# Side-chain swaps in a nanobody against a tetratricopeptide repeat protein

Target, a tetratricopeptide repeat protein from Actinomycetes (possibly a single domain): MFNPDVISSLALDWTGDPYGRFRWAEGLFAQKKYREAARELQALIAEVSDDLDVRHGLLDARLLLARAQYHAAHLTRAEETCRQILADHPTEAYAALLLGRSLERQSRRDEAALVMARARALGAEV

Starting nanobody, numbered sequentially and not by an antibody scheme: QVQLQESGGGLVQAGGSLRLSCAASGRSLSFANMGWYRQAPGKERELVATIRPGGLTGYADSVRGRFTIARDNAKNTVYLQMNSLNPEDTAVYYCNALYEDIFTDAEEEYWGQGTQVTVSS

Modelled complex:
Amino acid sequence: MFNPDVISSLALDWTGDPYGRFRWAEGLFAQKKYREAARELQALIAEVSDDLDVRHGLLDARLLLARAQYHAAHLTRAEETCRQILADHPTEAYAALLLGRSLERQSRRDEAALVMARARALGAEV
Amino acid sequence: QVQLQESGGGLVQAGGSLRLSCAASGRSLSFANMGWYRQAPGKERELVATIRPGGLTGYADSVRGRFTIARDNAKNTVYLQMNSLNPEDTAVYYCNALYEDIFTDAEEEYWGQGTQVTVSS
């Protein structure tokens, strides 16, 4: 039973099924079902067109996907997701932080250090 | 530690508008899931509106179309614009900040002290 808590916010407007699917993925993530959350989020994101307004509204979904991939130890995918976020949102500190940590877990310390410095400059607490 | 301070409550006639503010100190709100909750006398606290770090918002059915949540990261402040108020909106309104550690998923939750909104007929 999803209530369409659809917003008329100034920046974002998800309606209908996509918002409900995002909420479902949040629930899966909260239950630590990281693979399942990632699968749902990937499907949601892949079904979205290149519509500029919808793509900008995907930031929270893409951030949650990257977190889910990170926790599922899918580090190469988490890295790729973070880089895609940063291509569209160069000042997104959480994506930079998560990218840096993903690189550290892959033992790529020099590369991680650069990204972690970027995250700190953007205001992330490390 | 994070401290949240609500303001902007008061007495307003039905059909009127109010804008609540929630100013934070101690940590940036840009990384928090922010929410407004309300509690009327004798009722359970209920979620009114949320805004996520990427800007995605959600609203309770009872306020959709009338209330708007917004965040100003430069002022470290979240707002709730409340239009077309009716007596059922009378409640104490609370600001909530939920920080999740993105690596451990540990949660830190903070609440404001609340601001009273009273809507008269």
């Amino acid at each position: 039973m999803f209530n369409p808590d659809v917003i008329s916010s100034l920046a974002l407007d998800w309606t209908g099924d996509p918002y409900g699917r995002f909420r479902w993925a949040e629930g899966l993530f909260a239950q630590k079902k990281y693979r399942e959350a990632a699968r749902e989020l990937q499907a949601l994101i892949a079904e979205v067109s290149d519509d500029l307004d919808v793509r900008h509204g995907l930031l929270d979904a893409r951030l949650l996907l990257a977190r889910a991939q990170y926790h599922a130890a899918h580090l190469t995918r988490a890295e790729e997701t973070c880089r895609q976020i940063l291509a569209d949102h160069p000042t997104e500190a959480y994506a930079a932080l998560l990218l840096g940590r993903s690189l550290e877990r892959q033992s790529r310390r020099d590369e991680a250090a650069l990204v972690m410095a970027r995250a700190r400059a953007l205001g992330a607490e490390v | 530690q994070v401290q949240l301070q609500e303001s902007g409550g008061g007495l307003v006639q039905a059909g009127g508008s109010l804008r609540l503010s929630c100013a934070a100190s101690g940590r940036s709100l840009s990384f928090a899931n922010m929410g407004w909750y309300r509690q009327a006398p004798g009722k359970e606290r209920e979620l009114v509106a949320t805004i996520r770090p990427g800007g995605l918002t959600g609203y309770a059915d009872s306020v959709r179309g009338r209330f708007t949540i917004a965040r100003d990261n430069a002022k470290n402040t979240v707002y709730l614009q409340m239009n077309s108020l009716n007596p059922e909106d009378t409640a104490v309104y609370y600001c909530n900040a939920l920080y999740e550690d993105i690596f451990t998923d540990a949660e830190e939750e903070y609440w404001g002290q609340g601001t009273q909104v009273t809507v008269s007929s």

All structures here are computed, and every gain, loss or tie is an estimate, not a measurement.

## 1. Thr57 to Ala

Swapping Thr57 in the nanobody's CDR2 for Ala is computed to be favorable. Both side chains only graze the target's Tyr19, so the contacts do not explain the gain. This mutant becomes the current lead.

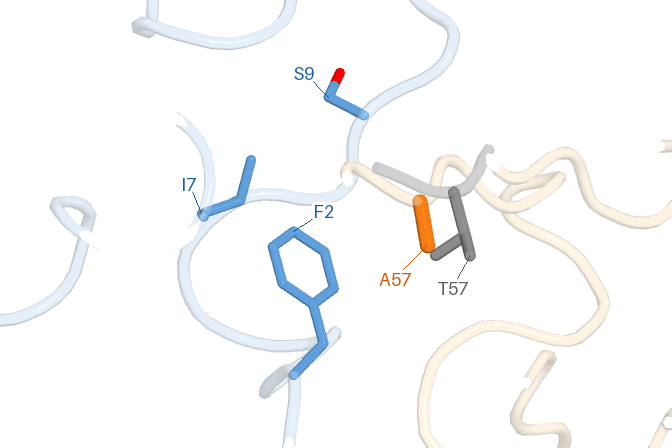
Thr57 to Ala, with the old side chain in gray, the new one in orange, and target residues Phe2, Ile7 and Ser9 in blue. Each close-up shows one of several predicted models, with close polar atoms joined by dashes; the discussion ignores those that don't recur across predictions.

## 2. Gly54 to Gln

Changing Gly54 to Gln, also in CDR2, is predicted to diminish binding sharply. The glycine backbone hydrogen-bonds to the target's Asp60, whereas the mutant has no reliable pose to inspect. Glycine fits tight spaces and allows unusual backbone angles, and either property may matter here.

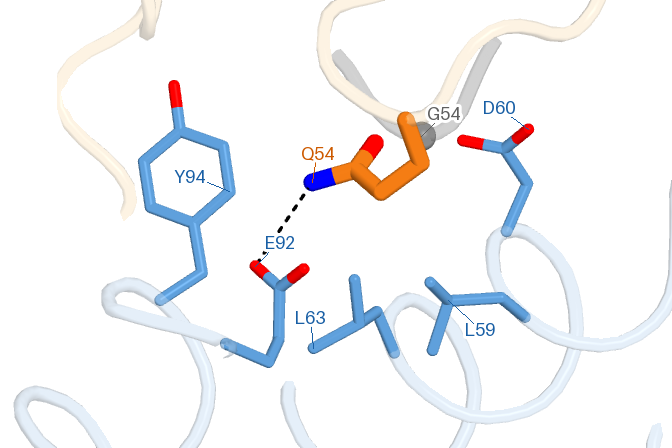
Gly54 to Gln, with target Leu59, Asp60, Leu63, Glu92 and Tyr94.

## 3. Phe103 to Met

In CDR3, Phe103 to Met is computed to be roughly neutral. Phe lies against the target's Tyr70, Leu97, Leu98 and Arg101, and Met keeps all but Leu97 as the pose shifts. A flexible nonpolar chain seems an adequate substitute for the ring, but the current lead retains Phe.

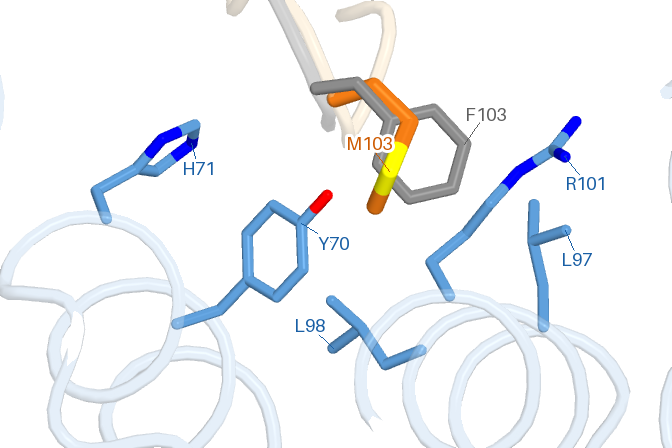
Phe103 to Met, with target Tyr70, Leu97, Leu98 and Arg101.

## 4. Gly54 to Tyr

Gly54 to Tyr is computed to be strongly unfavorable. Tyr keeps the backbone hydrogen bond to the target's Asp60, rests against Leu59 and Leu63, and hydrogen-bonds to Glu92. However, the pose moves, and the binder's Arg52 loses its hold on the target's Tyr19. The added contacts apparently cannot repay the cost of accommodating a side chain here.

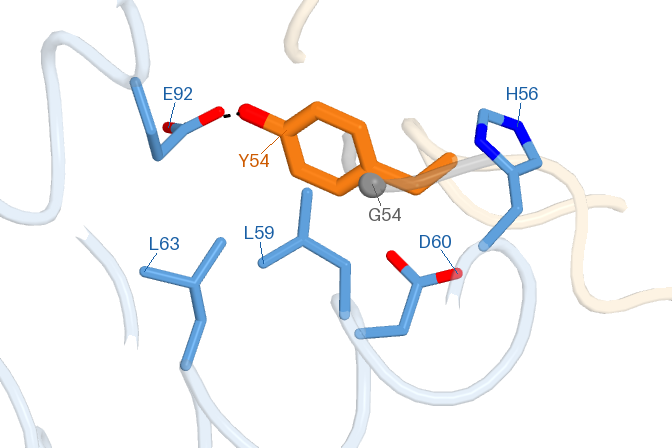
Gly54 to Tyr, with target Leu59, Asp60, Leu63 and Glu92.

## 5. Ser28 to Asn

Predicted binding is about the same when Ser28 in CDR1 becomes Asn. Ser has no lasting contact, while the Asn amide hydrogen-bonds to the backbone of the target's Gly123. The pose shifts and other contacts come and go, with no net benefit, so Ser stays.

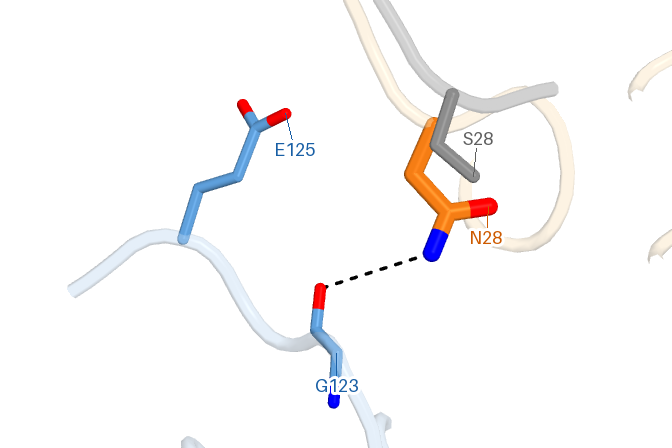
Ser28 to Asn, with target Gly123 and Glu125.

## 6. Phe31 to Val

Replacing Phe31 in CDR1 with Val is predicted to diminish binding. The ring spans the target's Ala93, Tyr94, Gly123 and Ala124, but Val reaches only Tyr94. Though nonpolar, Val is probably too short to cover this patch.

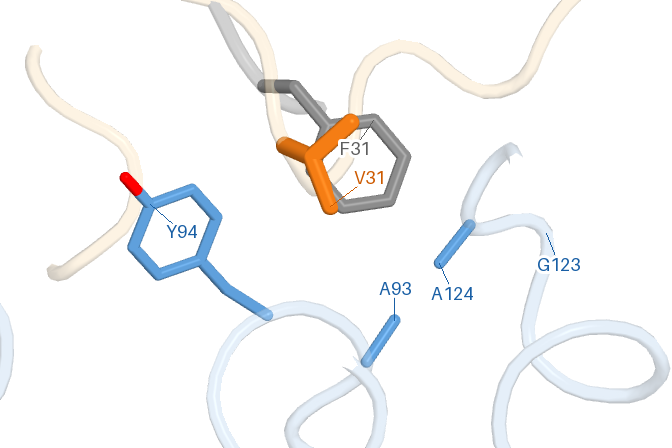
Phe31 to Val, with target Ala93, Tyr94, Gly123 and Ala124.

## 7. Gly55 to Val

The CDR2 swap Gly55 to Val is computed to be highly unfavorable. Like its neighbor, Gly55 makes a backbone hydrogen bond to the target's Asp60. The mutant cannot be placed with confidence, so any explanation is tentative, but a branched side chain may strain the turn or crowd the target.

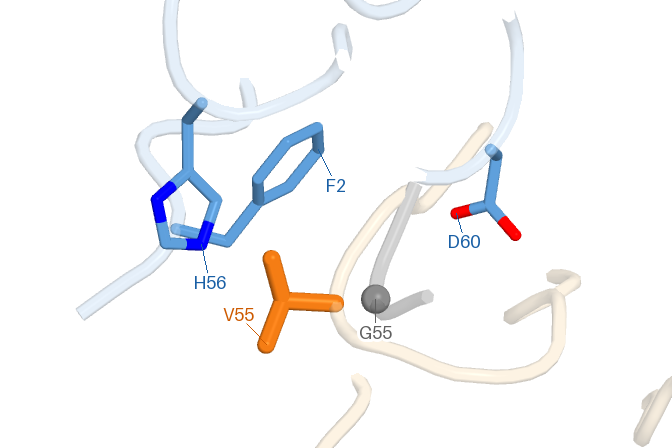
Gly55 to Val, overlaid on the earlier design's pose, with target Phe2, His56 and Asp60.

## 8. Phe103 to Tyr

Phe103 to Tyr leaves predicted binding essentially unchanged. In a shifted pose, Tyr stays against the target's Tyr70 and Arg101 and gains a hydrogen bond to Glu104, but leaves Leu97 and Leu98. The polar gain may offset the nonpolar loss, and the swap is not kept.

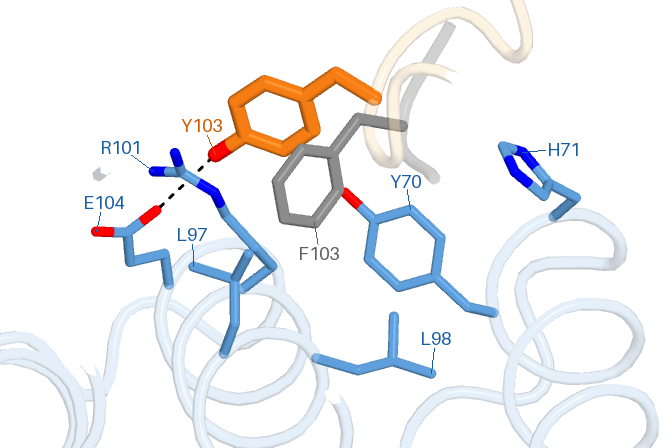
Phe103 to Tyr, with target Tyr70, Leu97, Leu98, Arg101 and Glu104.

## 9. Gly54 to Lys

With Gly54 changed to Lys, the computed effect is severely unfavorable. A positive charge might seem suited to the target's Asp60, which the glycine backbone contacts, yet no dependable pose emerges. Amide, aromatic and charged replacements all fare badly, suggesting a constraint of space or backbone shape.

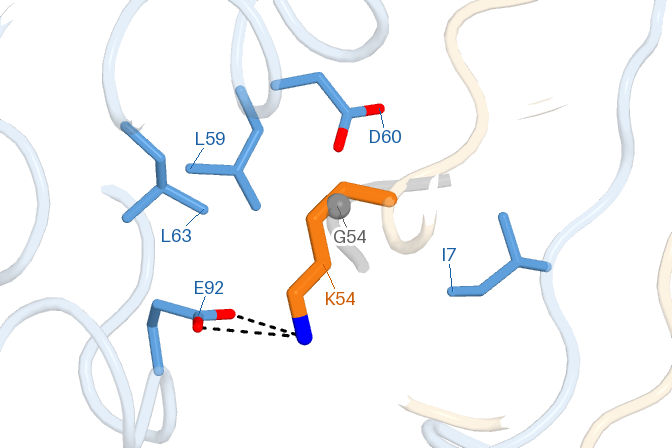
Gly54 to Lys, with target Leu59, Asp60, Leu63 and Glu92.

## 10. Pro53 to Ile

Swapping Pro53 in CDR2 for Ile is predicted to boost binding. Pro only brushes the target's Asp60. As the pose adjusts, Ile forms a backbone hydrogen bond to that residue and settles against Leu63 and Tyr94. The gain plausibly comes from covering this nonpolar surface, perhaps helped by the backbone NH that proline lacks. Ile53 joins Ala57 in the current lead.

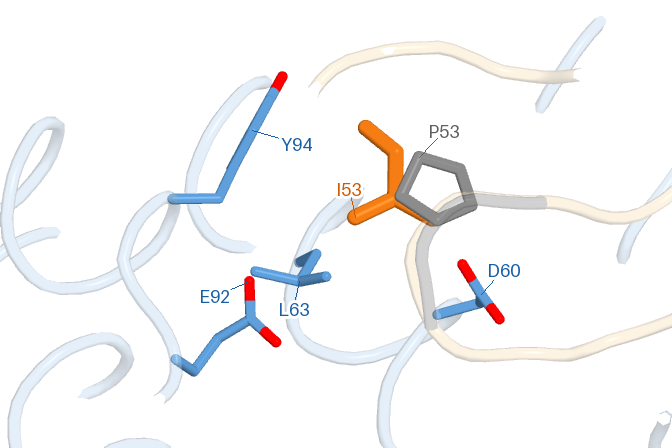
Pro53 to Ile, with target Asp60, Leu63, Glu92 and Tyr94.

## 11. Arg52 to Ile

Arg52 to Ile, in CDR2, is predicted to diminish binding greatly. Arg forms a salt bridge with the target's Glu26, hydrogen-bonds to Tyr19 and lies along Phe22 and Asp60. Ile keeps only the packing with Phe22 and Asp60, and the pose shifts. Arginine's polar interactions appear to outweigh any repulsion from the target's nearby Arg23.

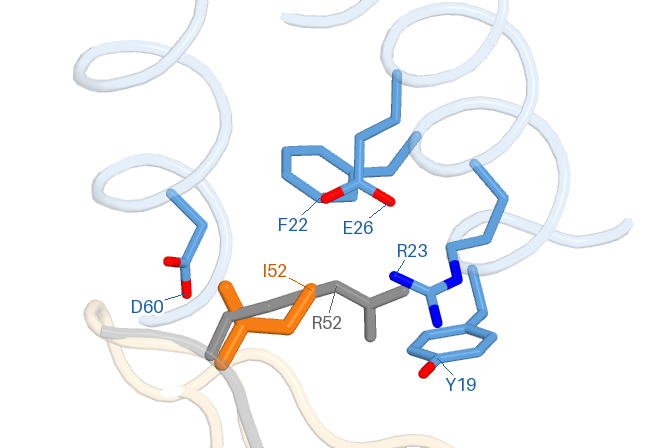
Arg52 to Ile, with target Tyr19, Phe22, Arg23, Glu26 and Asp60.

## 12. Phe103 to Met

Made in the lead that now carries Ile53, Phe103 to Met is computed to be favorable. Phe here touches the target's Tyr70, Leu97 and Arg101, and Met only Arg101. However, the binder's Phe31 now reaches Leu97 and its Ile102 reaches Tyr70, so removing the ring may let these residues seat better. The same swap was neutral earlier, which shows that an effect can depend on its background. Met103 is carried forward.

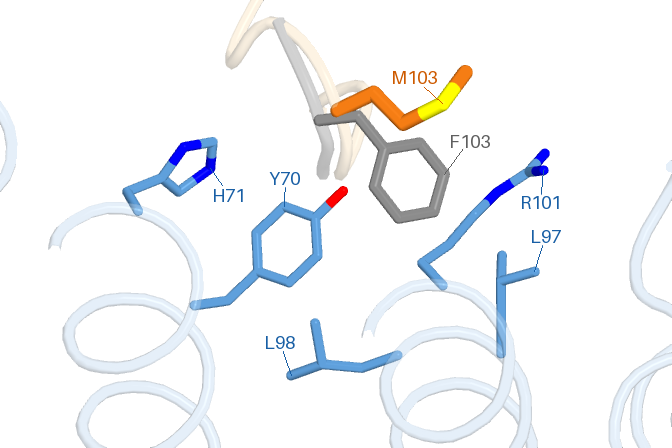
Phe103 to Met in the Ile53 background, with target Tyr70, Leu97, Leu98 and Arg101.

## 13. Phe31 to Ser

A large drop in binding is predicted for Phe31 to Ser. Phe covers the target's Ala93, Tyr94, Leu97, Gly123 and Ala124, while the small, polar Ser holds no stable contact. Together with the Val mutant, this suggests that the site needs a large nonpolar group.

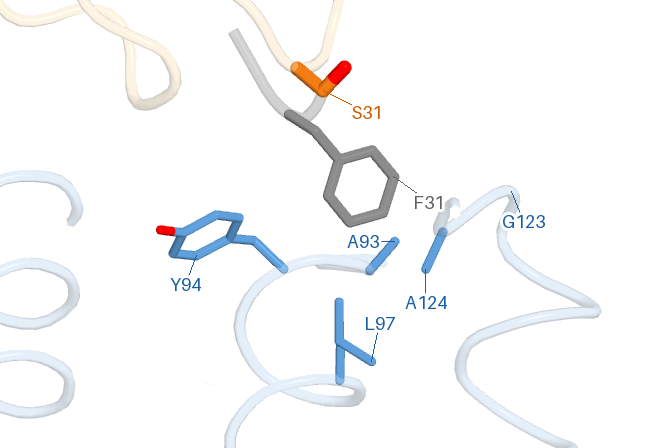
Phe31 to Ser, with target Ala93, Tyr94, Leu97, Gly123 and Ala124.

## 14. Ile102 to Tyr

The CDR3 swap Ile102 to Tyr is computed to be unfavorable. Both residues sit among the target's Tyr70, Tyr94, Leu97 and Leu98. Tyr adds a hydrogen bond to Tyr94 but gives up contact with Arg101 and a backbone hydrogen bond to His71. The binder's Met103 also leaves Arg101, and its Asp105 loses a salt bridge with Arg67. The bulkier ring probably disturbs the loop's fit.

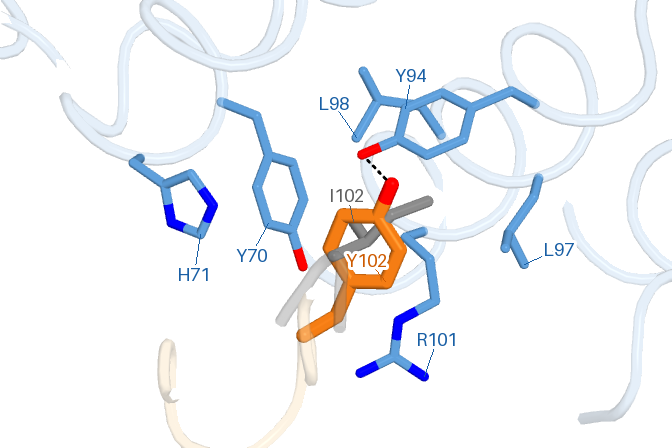
Ile102 to Tyr, with target Tyr70, His71, Tyr94, Leu97, Leu98 and Arg101.

## 15. Asp105 to Arg

Reversing a CDR3 charge with Asp105 to Arg is predicted to boost binding. Asp touches the target's Phe29, hydrogen-bonds to Tyr34 and pairs with Arg67. In a shifted pose, Arg forfeits that salt bridge but keeps a hydrogen bond to Tyr34, adds one to the Phe29 backbone, and lies against the Phe29, Tyr34 and His71 side chains. Its long chain and flat guanidinium group likely suit this aromatic patch. The mutant becomes the current lead.

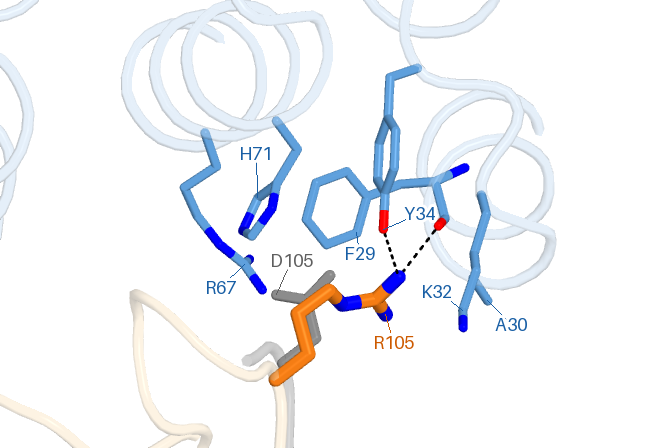
Asp105 to Arg, with target Phe29, Tyr34, Arg67 and His71.

## 16. Arg27 to His

Arg27 to His, in CDR1, is computed to make little difference. Arg only skims the target's Glu125 in the current lead, whereas His rests against it and forms a hydrogen bond. A polar contact at the end of the target chain may be too exposed to add much, and Arg stays.

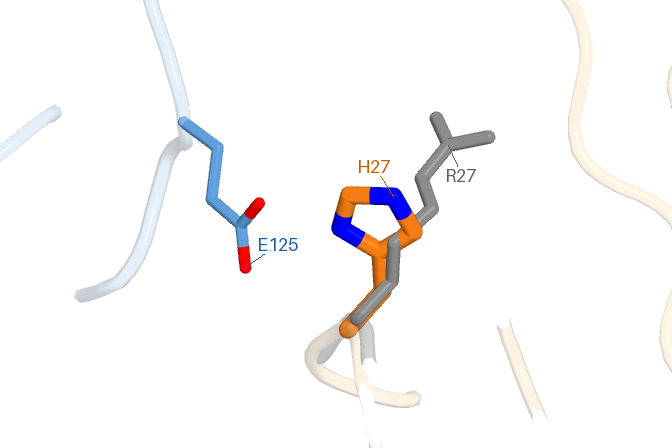
Arg27 to His, with target Glu125.

## The resulting design

The best design combines Thr57 to Ala, Pro53 to Ile, Phe103 to Met and Asp105 to Arg. It is predicted to bind far better than the starting nanobody, with a confidently modelled interface.

Final sequence: QVQLQESGGGLVQAGGSLRLSCAASGRSLSFANMGWYRQAPGKERELVATIRIGGLAGYADSVRGRFTIARDNAKNTVYLQMNSLNPEDTAVYYCNALYEDIMTRAEEEYWGQGTQVTVSS

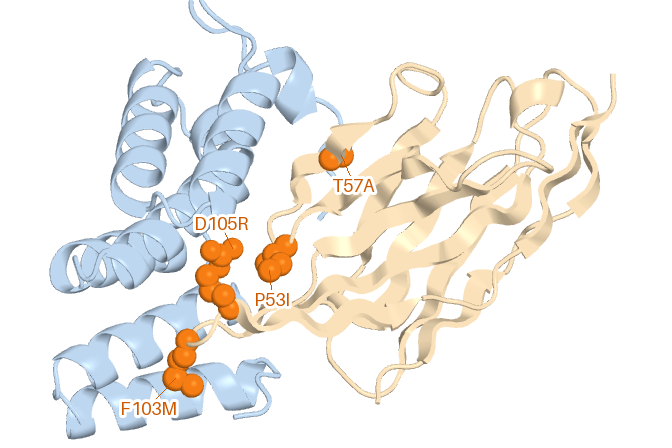
The whole final complex, with the target in pale blue, the binder in pale orange, and side chains that differ from the start as orange spheres.

## What this target wants from a binder

In CDR2, the predictions favor Arg52 to engage the target's Glu26 and Tyr19, and a nonpolar Ile53 against Leu63 and Tyr94. The backbones of the binder's Gly54, Gly55 and Leu56 hydrogen-bond to the target's Asp60. Ala is preferred to Thr at binder position 57, for reasons that remain unclear.

In CDR1 and CDR3, they favor a large ring at position 31 over the target's Ala93, Tyr94 and Leu97, and a branched aliphatic Ile102 beside Tyr70 and Leu98. Met is preferred at position 103 once Ile53 is present, and Arg at 105 against the target's Phe29, Tyr34 and His71. The binder's Glu100, never varied, keeps a salt bridge with the target's Arg67.

The predictions argue against adding bulk at either glycine, shrinking Phe31, stripping the polar head from position 52, or enlarging Ile102 to Tyr. Extra hydrogen bonds from binder positions 27 and 28 bring no clear predicted gain.